How does a protein get a grip on a surface where greasy and charged side chains sit side by side? Covering aromatic rings and aliphatic groups can pay well, but every charge covered along with them loses water and needs a partner. That is the problem posed by a largely helical site on our target, electron transfer flavoprotein regulatory factor 1 from Stramenopiles.

Here is the target: MHPLVRDLYKRLLTVGKEYPQGLDWVKSKAKPWIMQNAALTDEVDIKKKVAEGRFWVREMQSVIKLKKYRTLKKRYY

And here is the nanobody we start from: QVQLVESGGGLVQAGGSLRLSCAASGFTISSGSTYWYRQAPGKEREWVAAILRFGGDPRYADSVKGRFTISRDNAKNTVYLQMNSLKPEDTAVYYCNVRRVGSSGLEVSYWGQGTQVTVSA

The predicted pose of the binder on its target:
Amino acid sequence: MHPLVRDLYKRLLTVGKEYPQGLDWVKSKAKPWIMQNAALTDEVDIKKKVAEGRFWVREMQSVIKLKKYRTLKKRYY
Amino acid sequence: QVQLVESGGGLVQAGGSLRLSCAASGFTISSGSTYWYRQAPGKEREWVAAILRFGGDPRYADSVKGRFTISRDNAKNTVYLQMNSLKPEDTAVYYCNVRRVGSSGLEVSYWGQGTQVTVSA
């Protein structure tokens, strides 16, 4: 497995632990995508797929941040 | 040619409803994540709602949660924002923004020209 793909999968799992839909949901969406990357051999194609995956990680992180903000807001009411 | 066109804005009384459309041409709207933003005069643009390509539940700003619903119709290549129980504070120009990773592997961001929503007291 390409080092960048391994790093991305670790990030997806880390984000998935805090994601509102839960880790199992995140795994179900990520596994087919990661398996596509694992089959790729062309370095440019791998980097393009990793860039797409990193974009999705950033979007998932923003969902988690919004959830944490709303939790803090409720405590202050 | 890539284009996003918002429509469905207008003047409505408080408590009323509007449905905004963000129609895409030149790319498949489901290939990216769609965000709605709004900007009132003299204020910074603020995020309103999102429907993400990766999936999951749609997301909303606290100020609109429970009143606004974002949805996507892939057959029409269009994202909608249903706005119910409108308040004068919702008055703004509404923009759709689509973010995706293009075939080059680079992130691209598309914006529409905006549609005016005016909510009278």

The structures are all models, so every effect on binding is a prediction and not a measurement. Residues are numbered straight along each chain, with no antibody scheme. Each step makes a change to the nanobody and compares it with the baseline, the best design so far.

We begin in CDR2, with phenylalanine 54 to aspartate. The starting design has no reliable placement on the target, so we cannot say what this ring touches. What the change does to predicted binding is weaken it. The variant is just as unsettled, leaving no contacts to interpret, though trading a large hydrophobic ring for a charge may remove useful binding surface.

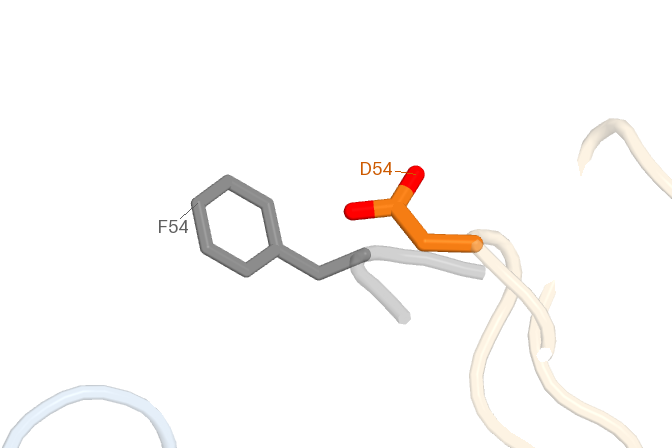
Phenylalanine 54 to aspartate, with the old side chain in gray overlaid on the new one in orange; target residues, blue in these close-ups, are too distant to appear. These views use one predicted model apiece and draw its polar contacts as dashes; the text goes by what most predictions agree on, which may be fewer bonds.

Further along that loop, take aspartate 57 to glutamate, again with no known contacts to start from. The predicted affinity roughly equals that of the baseline. The side chain grows and keeps its charge, but the complex remains uncertain, so we learn little and keep aspartate.

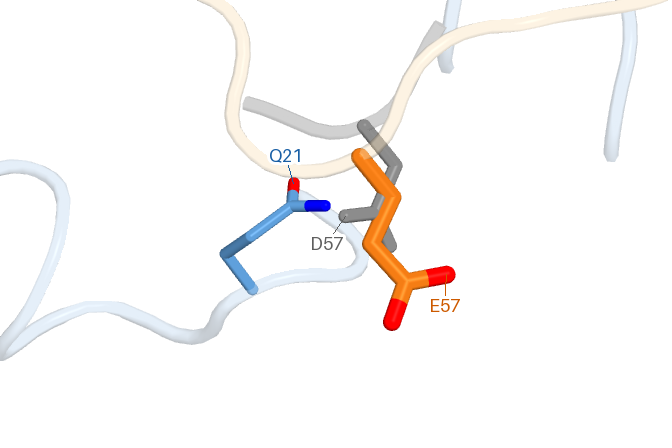
Aspartate 57 to glutamate, with target Gln21.

Now CDR1, and serine 33 to histidine, where the serine's partners are also unknown. For modelled binding, this change is harmful. No dependable arrangement emerges, so contacts cannot tell us why, and we keep serine.

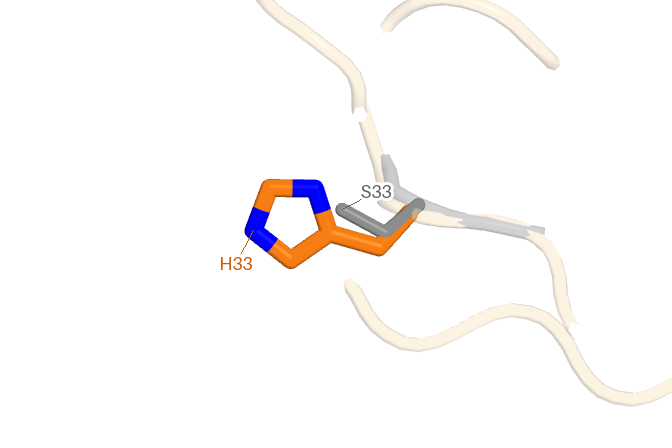
Serine 33 to histidine, with the old binder overlaid on the new pose and no target residue near enough to draw.

Back in CDR2, consider arginine 53 to alanine, still without a trustworthy view of the old side chain. In predicted binding, this variant far outperforms the baseline. The nanobody now settles into a definite position, with Ala53 just grazing target Trp56 and Glu59. So slight a contact hardly accounts for the gain; more likely, the long, charged arginine was keeping the loop from seating. Ala53 joins the baseline.

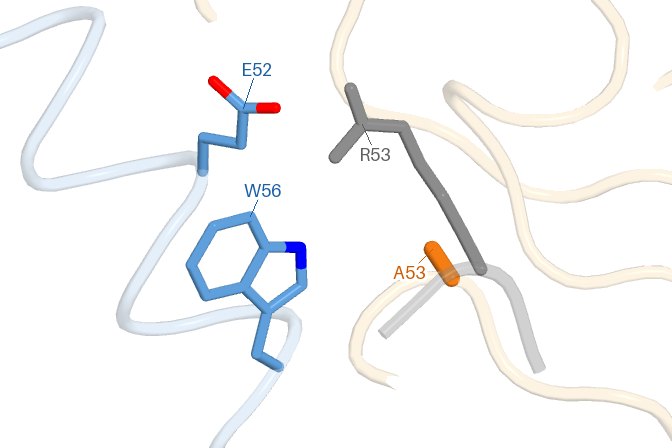
Arginine 53 to alanine, with target Glu52 and Trp56.

The next step is proline 58 to isoleucine, at a CDR2 position with no lasting hold on the target. We expect this change to strengthen the complex. Isoleucine makes no consistent contact either, but its neighbors adjust. The binder's Asp57 gains a hydrogen bond to target Tyr19 and packs against Tyr19 and Trp25. Meanwhile, binder Leu52 eases off target Glu59, and the backbone of binder Gly55 gives up its hydrogen bond to Tyr19. Removing proline's constraint plausibly lets the loop lie more favorably. We carry Ile58 forward along with Ala53.

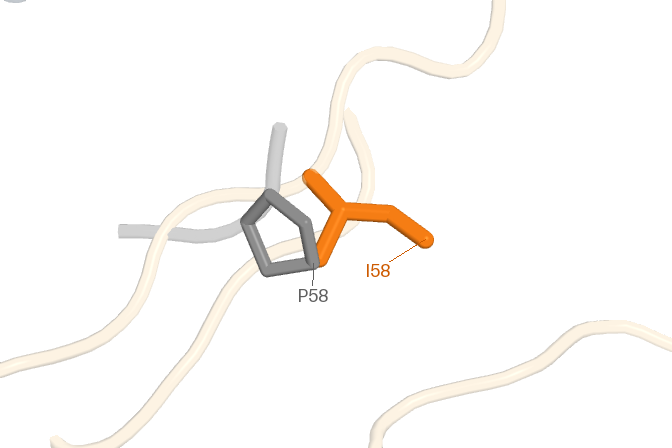
Proline 58 to isoleucine, with no target residue near enough to draw.

Over in CDR3, we have serine 103 to phenylalanine. The serine only brushes target Lys48. What this does to computed binding is weaken it severely. The nanobody no longer has a credible placement. A large hydrophobic group may be hard to accommodate beside this lysine-rich stretch of the target, or it may disturb the loop itself.

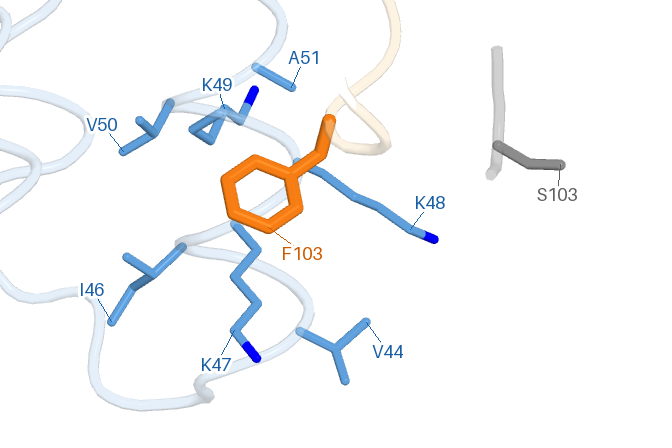
Serine 103 to phenylalanine, overlaid on the earlier pose, with the target stretch from Ile46 to Ala51, including Lys48.

Consider glycine 55 to serine. This CDR2 glycine lies lightly against target Trp25 and Lys29. The predicted affinity trails that of the baseline by a wide margin. Serine packs against target Trp25 and Trp56, but the whole nanobody shifts. Its Phe54 leaves target Trp25, Val26 and Met60 and picks up Trp33, while its Arg59 finds a hydrogen bond to target Gln21. It looks as though even a small side chain here pries the neighboring ring out of its hydrophobic seat.

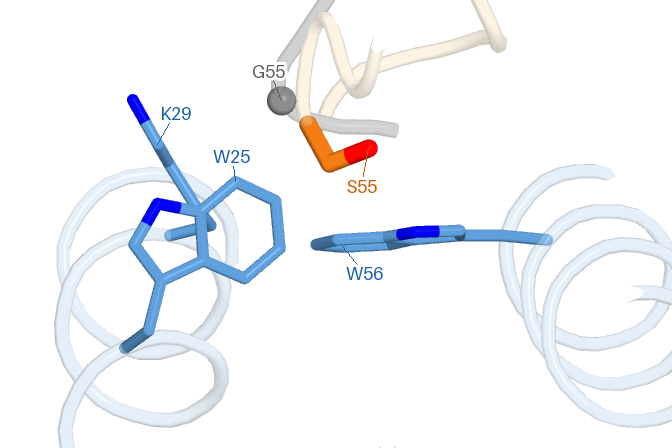
Glycine 55 to serine, with target Trp25, Lys29 and Trp56.

We return to CDR1 for serine 33 to aspartate. In the current baseline, the serine hydrogen-bonds to target Glu59. For predicted binding, the change is very harmful. The model can no longer place the nanobody with confidence. Aspartate would set one negative charge against another, and since histidine also fared poorly, the likely preference is for a small, neutral hydrogen-bond donor.

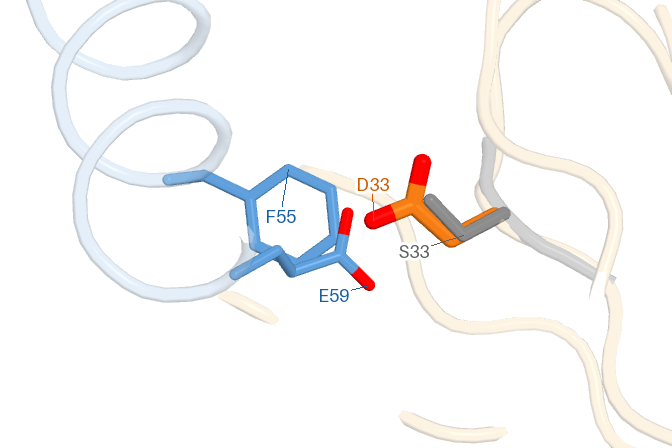
Serine 33 to aspartate, overlaid on the earlier pose, with target Phe55 and Glu59.

Next comes serine 103 to leucine, at the position that skims target Lys48. In the prediction, this variant falls far below the baseline. Leucine also makes only glancing contact with Lys48, so the contacts do not explain the loss. Together with phenylalanine, it suggests that this part of CDR3 is ill suited to hydrophobic bulk.

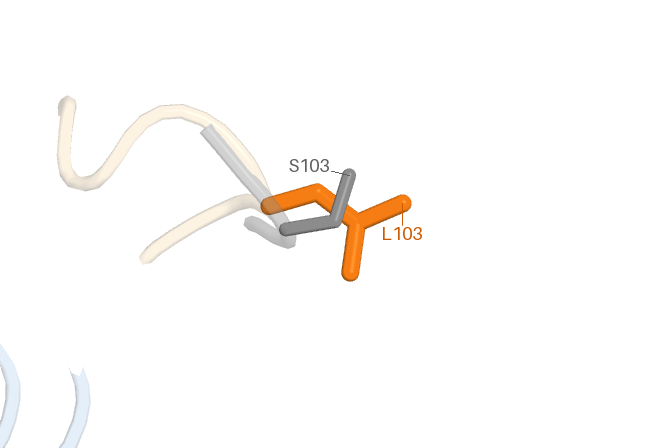
Serine 103 to leucine, with no target residue near enough to draw.

Now take leucine 52 to tyrosine in CDR2. The leucine sits at the fringe of target Tyr19, Glu59 and Val63. We expect the complex to be about as strong as before. Tyrosine packs more fully against Glu59 and Val63, so there seems to be room for a ring, but perhaps the cost of covering a charge offsets the extra contact. Leucine stays.

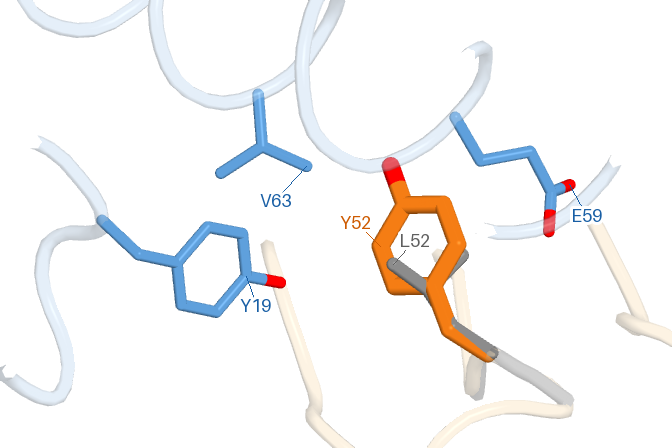
Leucine 52 to tyrosine, with target Tyr19, Glu59 and Val63.

Then there is aspartate 57 to phenylalanine. The aspartate now hydrogen-bonds to target Tyr19 and Gln21, and rests against both of them and Trp25. What the change does to modelled binding is weaken it greatly. The ring spreads over target Tyr19, Pro20, Gln21, Trp25 and Val63, but the hydrogen bonds vanish, and binder Arg59 comes off Pro20. Broader packing apparently cannot replace well-placed polar bonds.

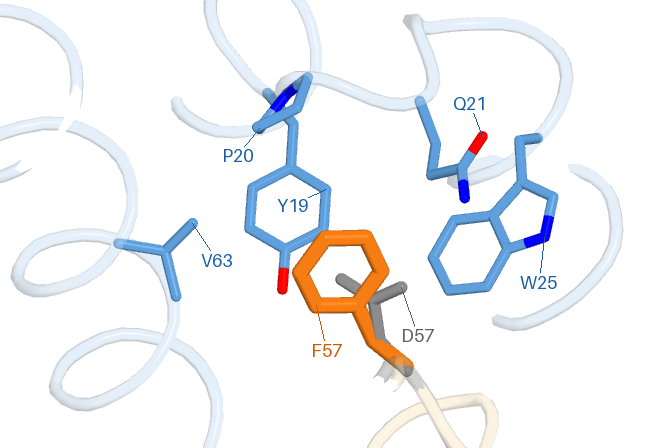
Aspartate 57 to phenylalanine, with target Tyr19, Pro20, Gln21, Trp25 and Val63.

We revisit aspartate 57 to glutamate, this time with the aspartate bonded to target Tyr19 and Gln21. The predicted affinity trails that of the baseline. Glutamate keeps those bonds and the packing, and the losses lie elsewhere. Binder Arg59 leaves target Pro20 and approaches the like charge of target Arg70, which loses its hydrogen bond to the binder's Tyr60 backbone and its salt bridge to the binder's Asp62. The extra methylene probably nudges the adjoining strand out of place, a cost that could not show while the nanobody had no settled position.

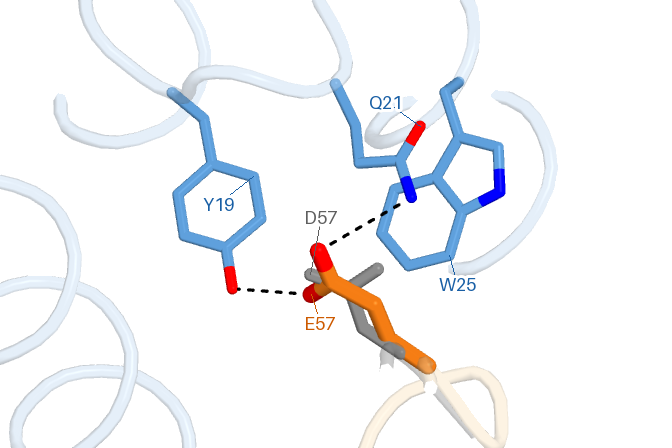
Aspartate 57 to glutamate, with target Tyr19, Gln21 and Trp25.

Close by in CDR2 is arginine 59 to phenylalanine. The arginine lies against target Pro20 and Val63. For computed binding, this change is detrimental. The ring keeps Val63 but not Pro20, and binder Tyr60 and Asp62 again lose their links to target Arg70. A long, flexible side chain seems to fit this space better than a rigid ring, allowing the framework beyond it to stay in contact.

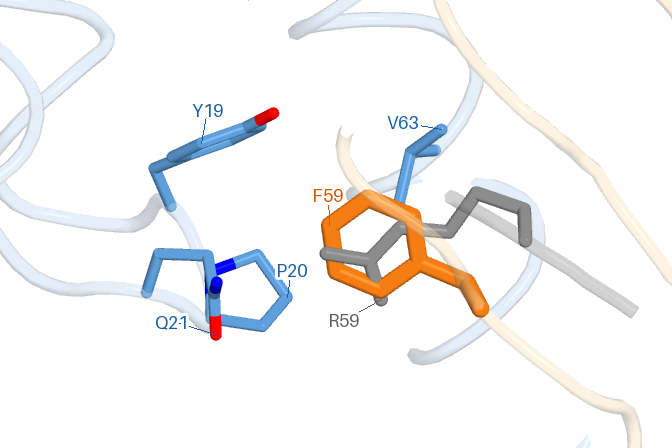
Arginine 59 to phenylalanine, with target Tyr19, Pro20, Gln21 and Val63.

In CDR3, we move to glycine 105 to methionine. The glycine scarcely meets target Ala51. In predicted binding, the variant roughly matches the baseline. Methionine lies along target Lys47 and Lys48, but such flexible, probably exposed side chains may offer little to bury. We keep glycine.

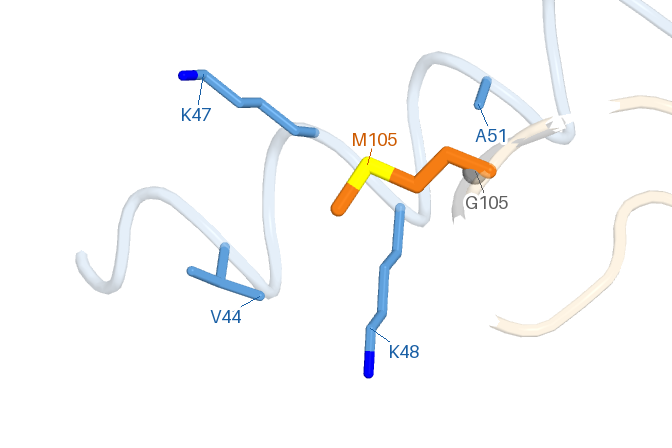
Glycine 105 to methionine, with target Val44, Lys47, Lys48 and Ala51.

A polar option at that spot is glycine 105 to asparagine, starting from the same faint contact with target Ala51. We expect this to leave the strength of the complex essentially unchanged. Asparagine packs against target Lys48 and Ala51. With greasy and polar replacements faring alike, this looks like a tolerant edge of the interface, and the baseline stands.

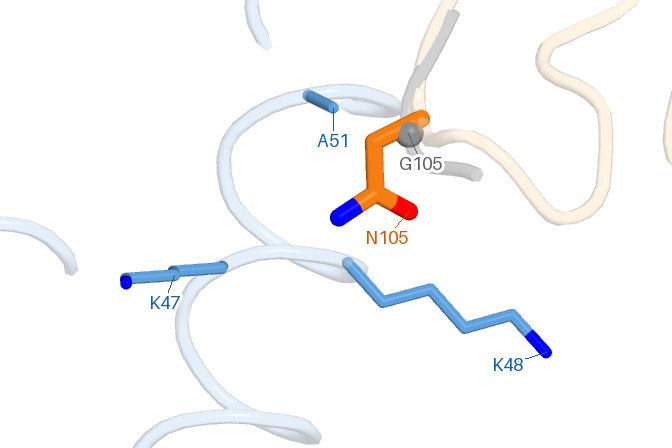
Glycine 105 to asparagine, with target Lys47, Lys48 and Ala51.

Back to CDR2 for glycine 55 to isoleucine, where the glycine passes close to target Trp25 and Lys29. What this does to predicted binding is weaken it sharply. No convincing complex remains. As with serine, the loop may lack room for a side chain, or may need a backbone shape that comes easily only to glycine.

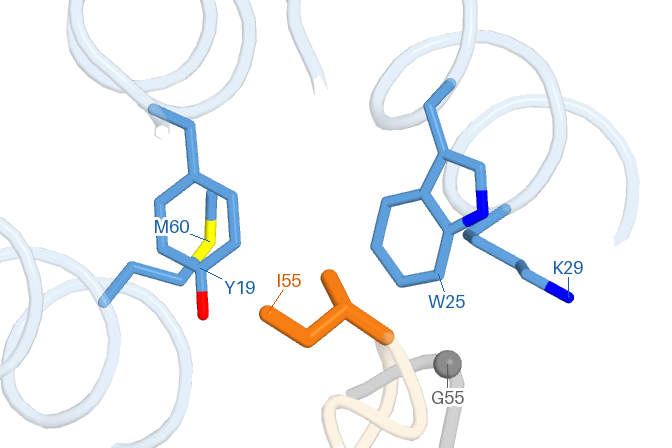
Glycine 55 to isoleucine, with target Tyr19, Trp25, Lys29 and Met60.

Now valine 101 to leucine, in CDR3. The valine nestles against target Ala51, Glu52 and Phe55. The computed affinity falls short of the baseline's. Leucine retains only Ala51. Binder Arg99 also comes off target Phe55, binder Arg59 off Val63, and the binder's Tyr60 backbone loses its bond to Arg70. The compact valine probably fits against this helix in a way that the longer leucine cannot without disturbing the wider interface.

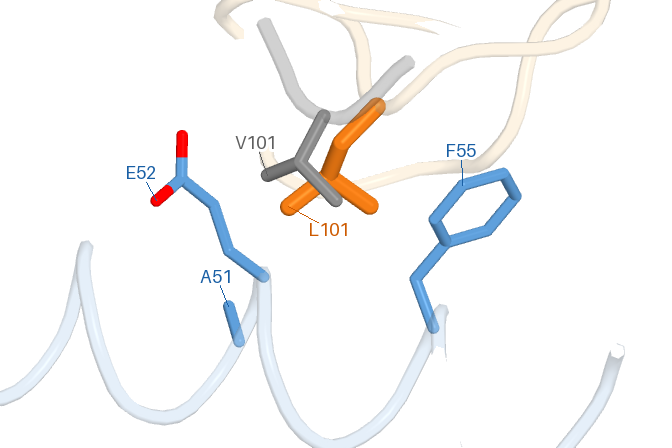
Valine 101 to leucine, with target Ala51, Glu52 and Phe55.

Take aspartate 57 to valine, replacing the hydrogen-bond partner of target Tyr19 and Gln21 with a hydrocarbon of similar size. For modelled binding, the change is unfavorable. Valine packs against target Gln21 and Trp25 but cannot form those bonds. Binder Phe54 also loses target Leu12, and binder Arg59 loses Pro20. Taken together, the variants suggest that this position needs both aspartate's polarity and its short reach.

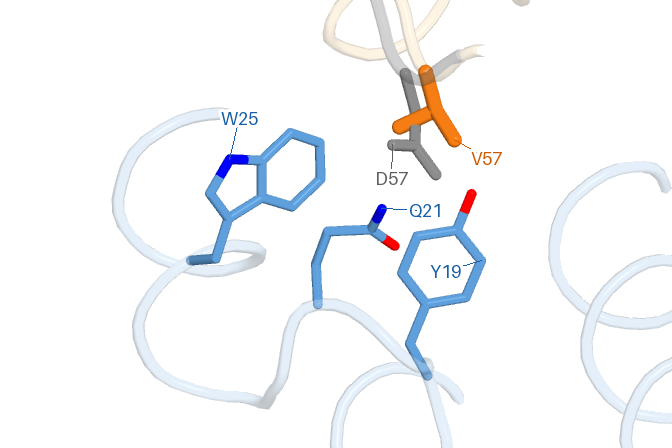
Aspartate 57 to valine, with target Tyr19, Gln21 and Trp25.

And consider leucine 52 to aspartate, where the leucine lightly borders target Tyr19, Glu59 and Val63. In the prediction, this variant badly underperforms the baseline. The nanobody loses any well-defined placement. Since tyrosine is tolerated, the likely trouble is a negative charge in a partly hydrophobic spot next to target Glu59.

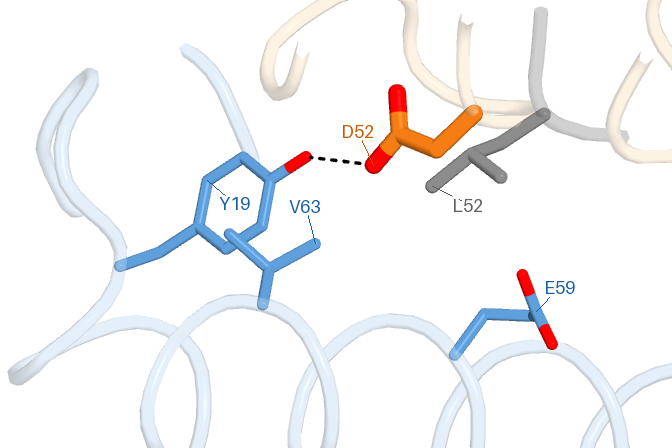
Leucine 52 to aspartate, with target Tyr19, Glu59 and Val63.

The best design, then, carries arginine 53 to alanine and proline 58 to isoleucine. It is predicted to bind far better than the start, with a confidently modelled interface.

Here is its sequence: QVQLVESGGGLVQAGGSLRLSCAASGFTISSGSTYWYRQAPGKEREWVAAILAFGGDIRYADSVKGRFTISRDNAKNTVYLQMNSLKPEDTAVYYCNVRRVGSSGLEVSYWGQGTQVTVSA

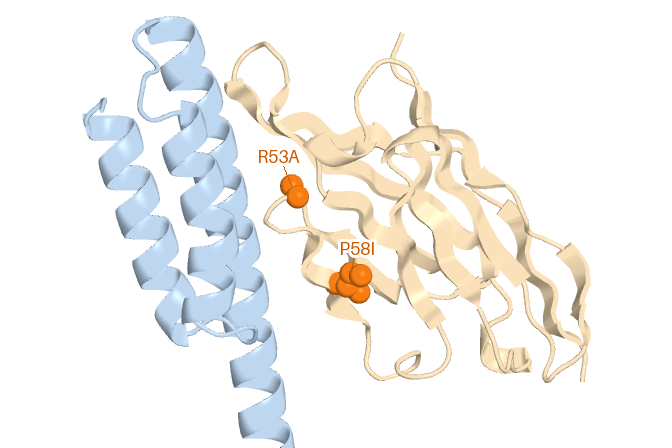
The final complex, with the target in pale blue, the binder in pale orange and the side chains that differ from the start as orange spheres.

So what does this target want? The predictions favor an aromatic anchor, the binder's Phe54, lodged among target Leu12, Trp25, Val26, Lys29, Ala30, Trp56 and Met60. They favor a loop that lets it seat, with a small residue at binder position 53, glycine at 55, and isoleucine over proline at 58.

Around that anchor, they favor closely matched polar partners: binder Asp57 for target Tyr19 and Gln21, and binder Ser33, joined by Tyr35, for target Glu59. The binder's flexible Arg59 covers target Pro20 and Val63. From the framework, Trp47 meets target Leu66, while the Tyr60 backbone and Asp62 hold target Arg70 despite the like charge of binder Lys65 nearby. In CDR3, the compact Val101 gathers with Arg99 and Glu107 on target Phe55, and Glu107 pairs with target Arg58.

The predictions argue against negative charge at binder positions 33, 52 and 54, hydrophobic bulk at 103, a side chain at 55, and longer or nonpolar replacements at 57. Position 105 accepts methionine or asparagine, and 52 accepts tyrosine, without predicted gain. On this surface, the models reward a well-seated loop more than added contact.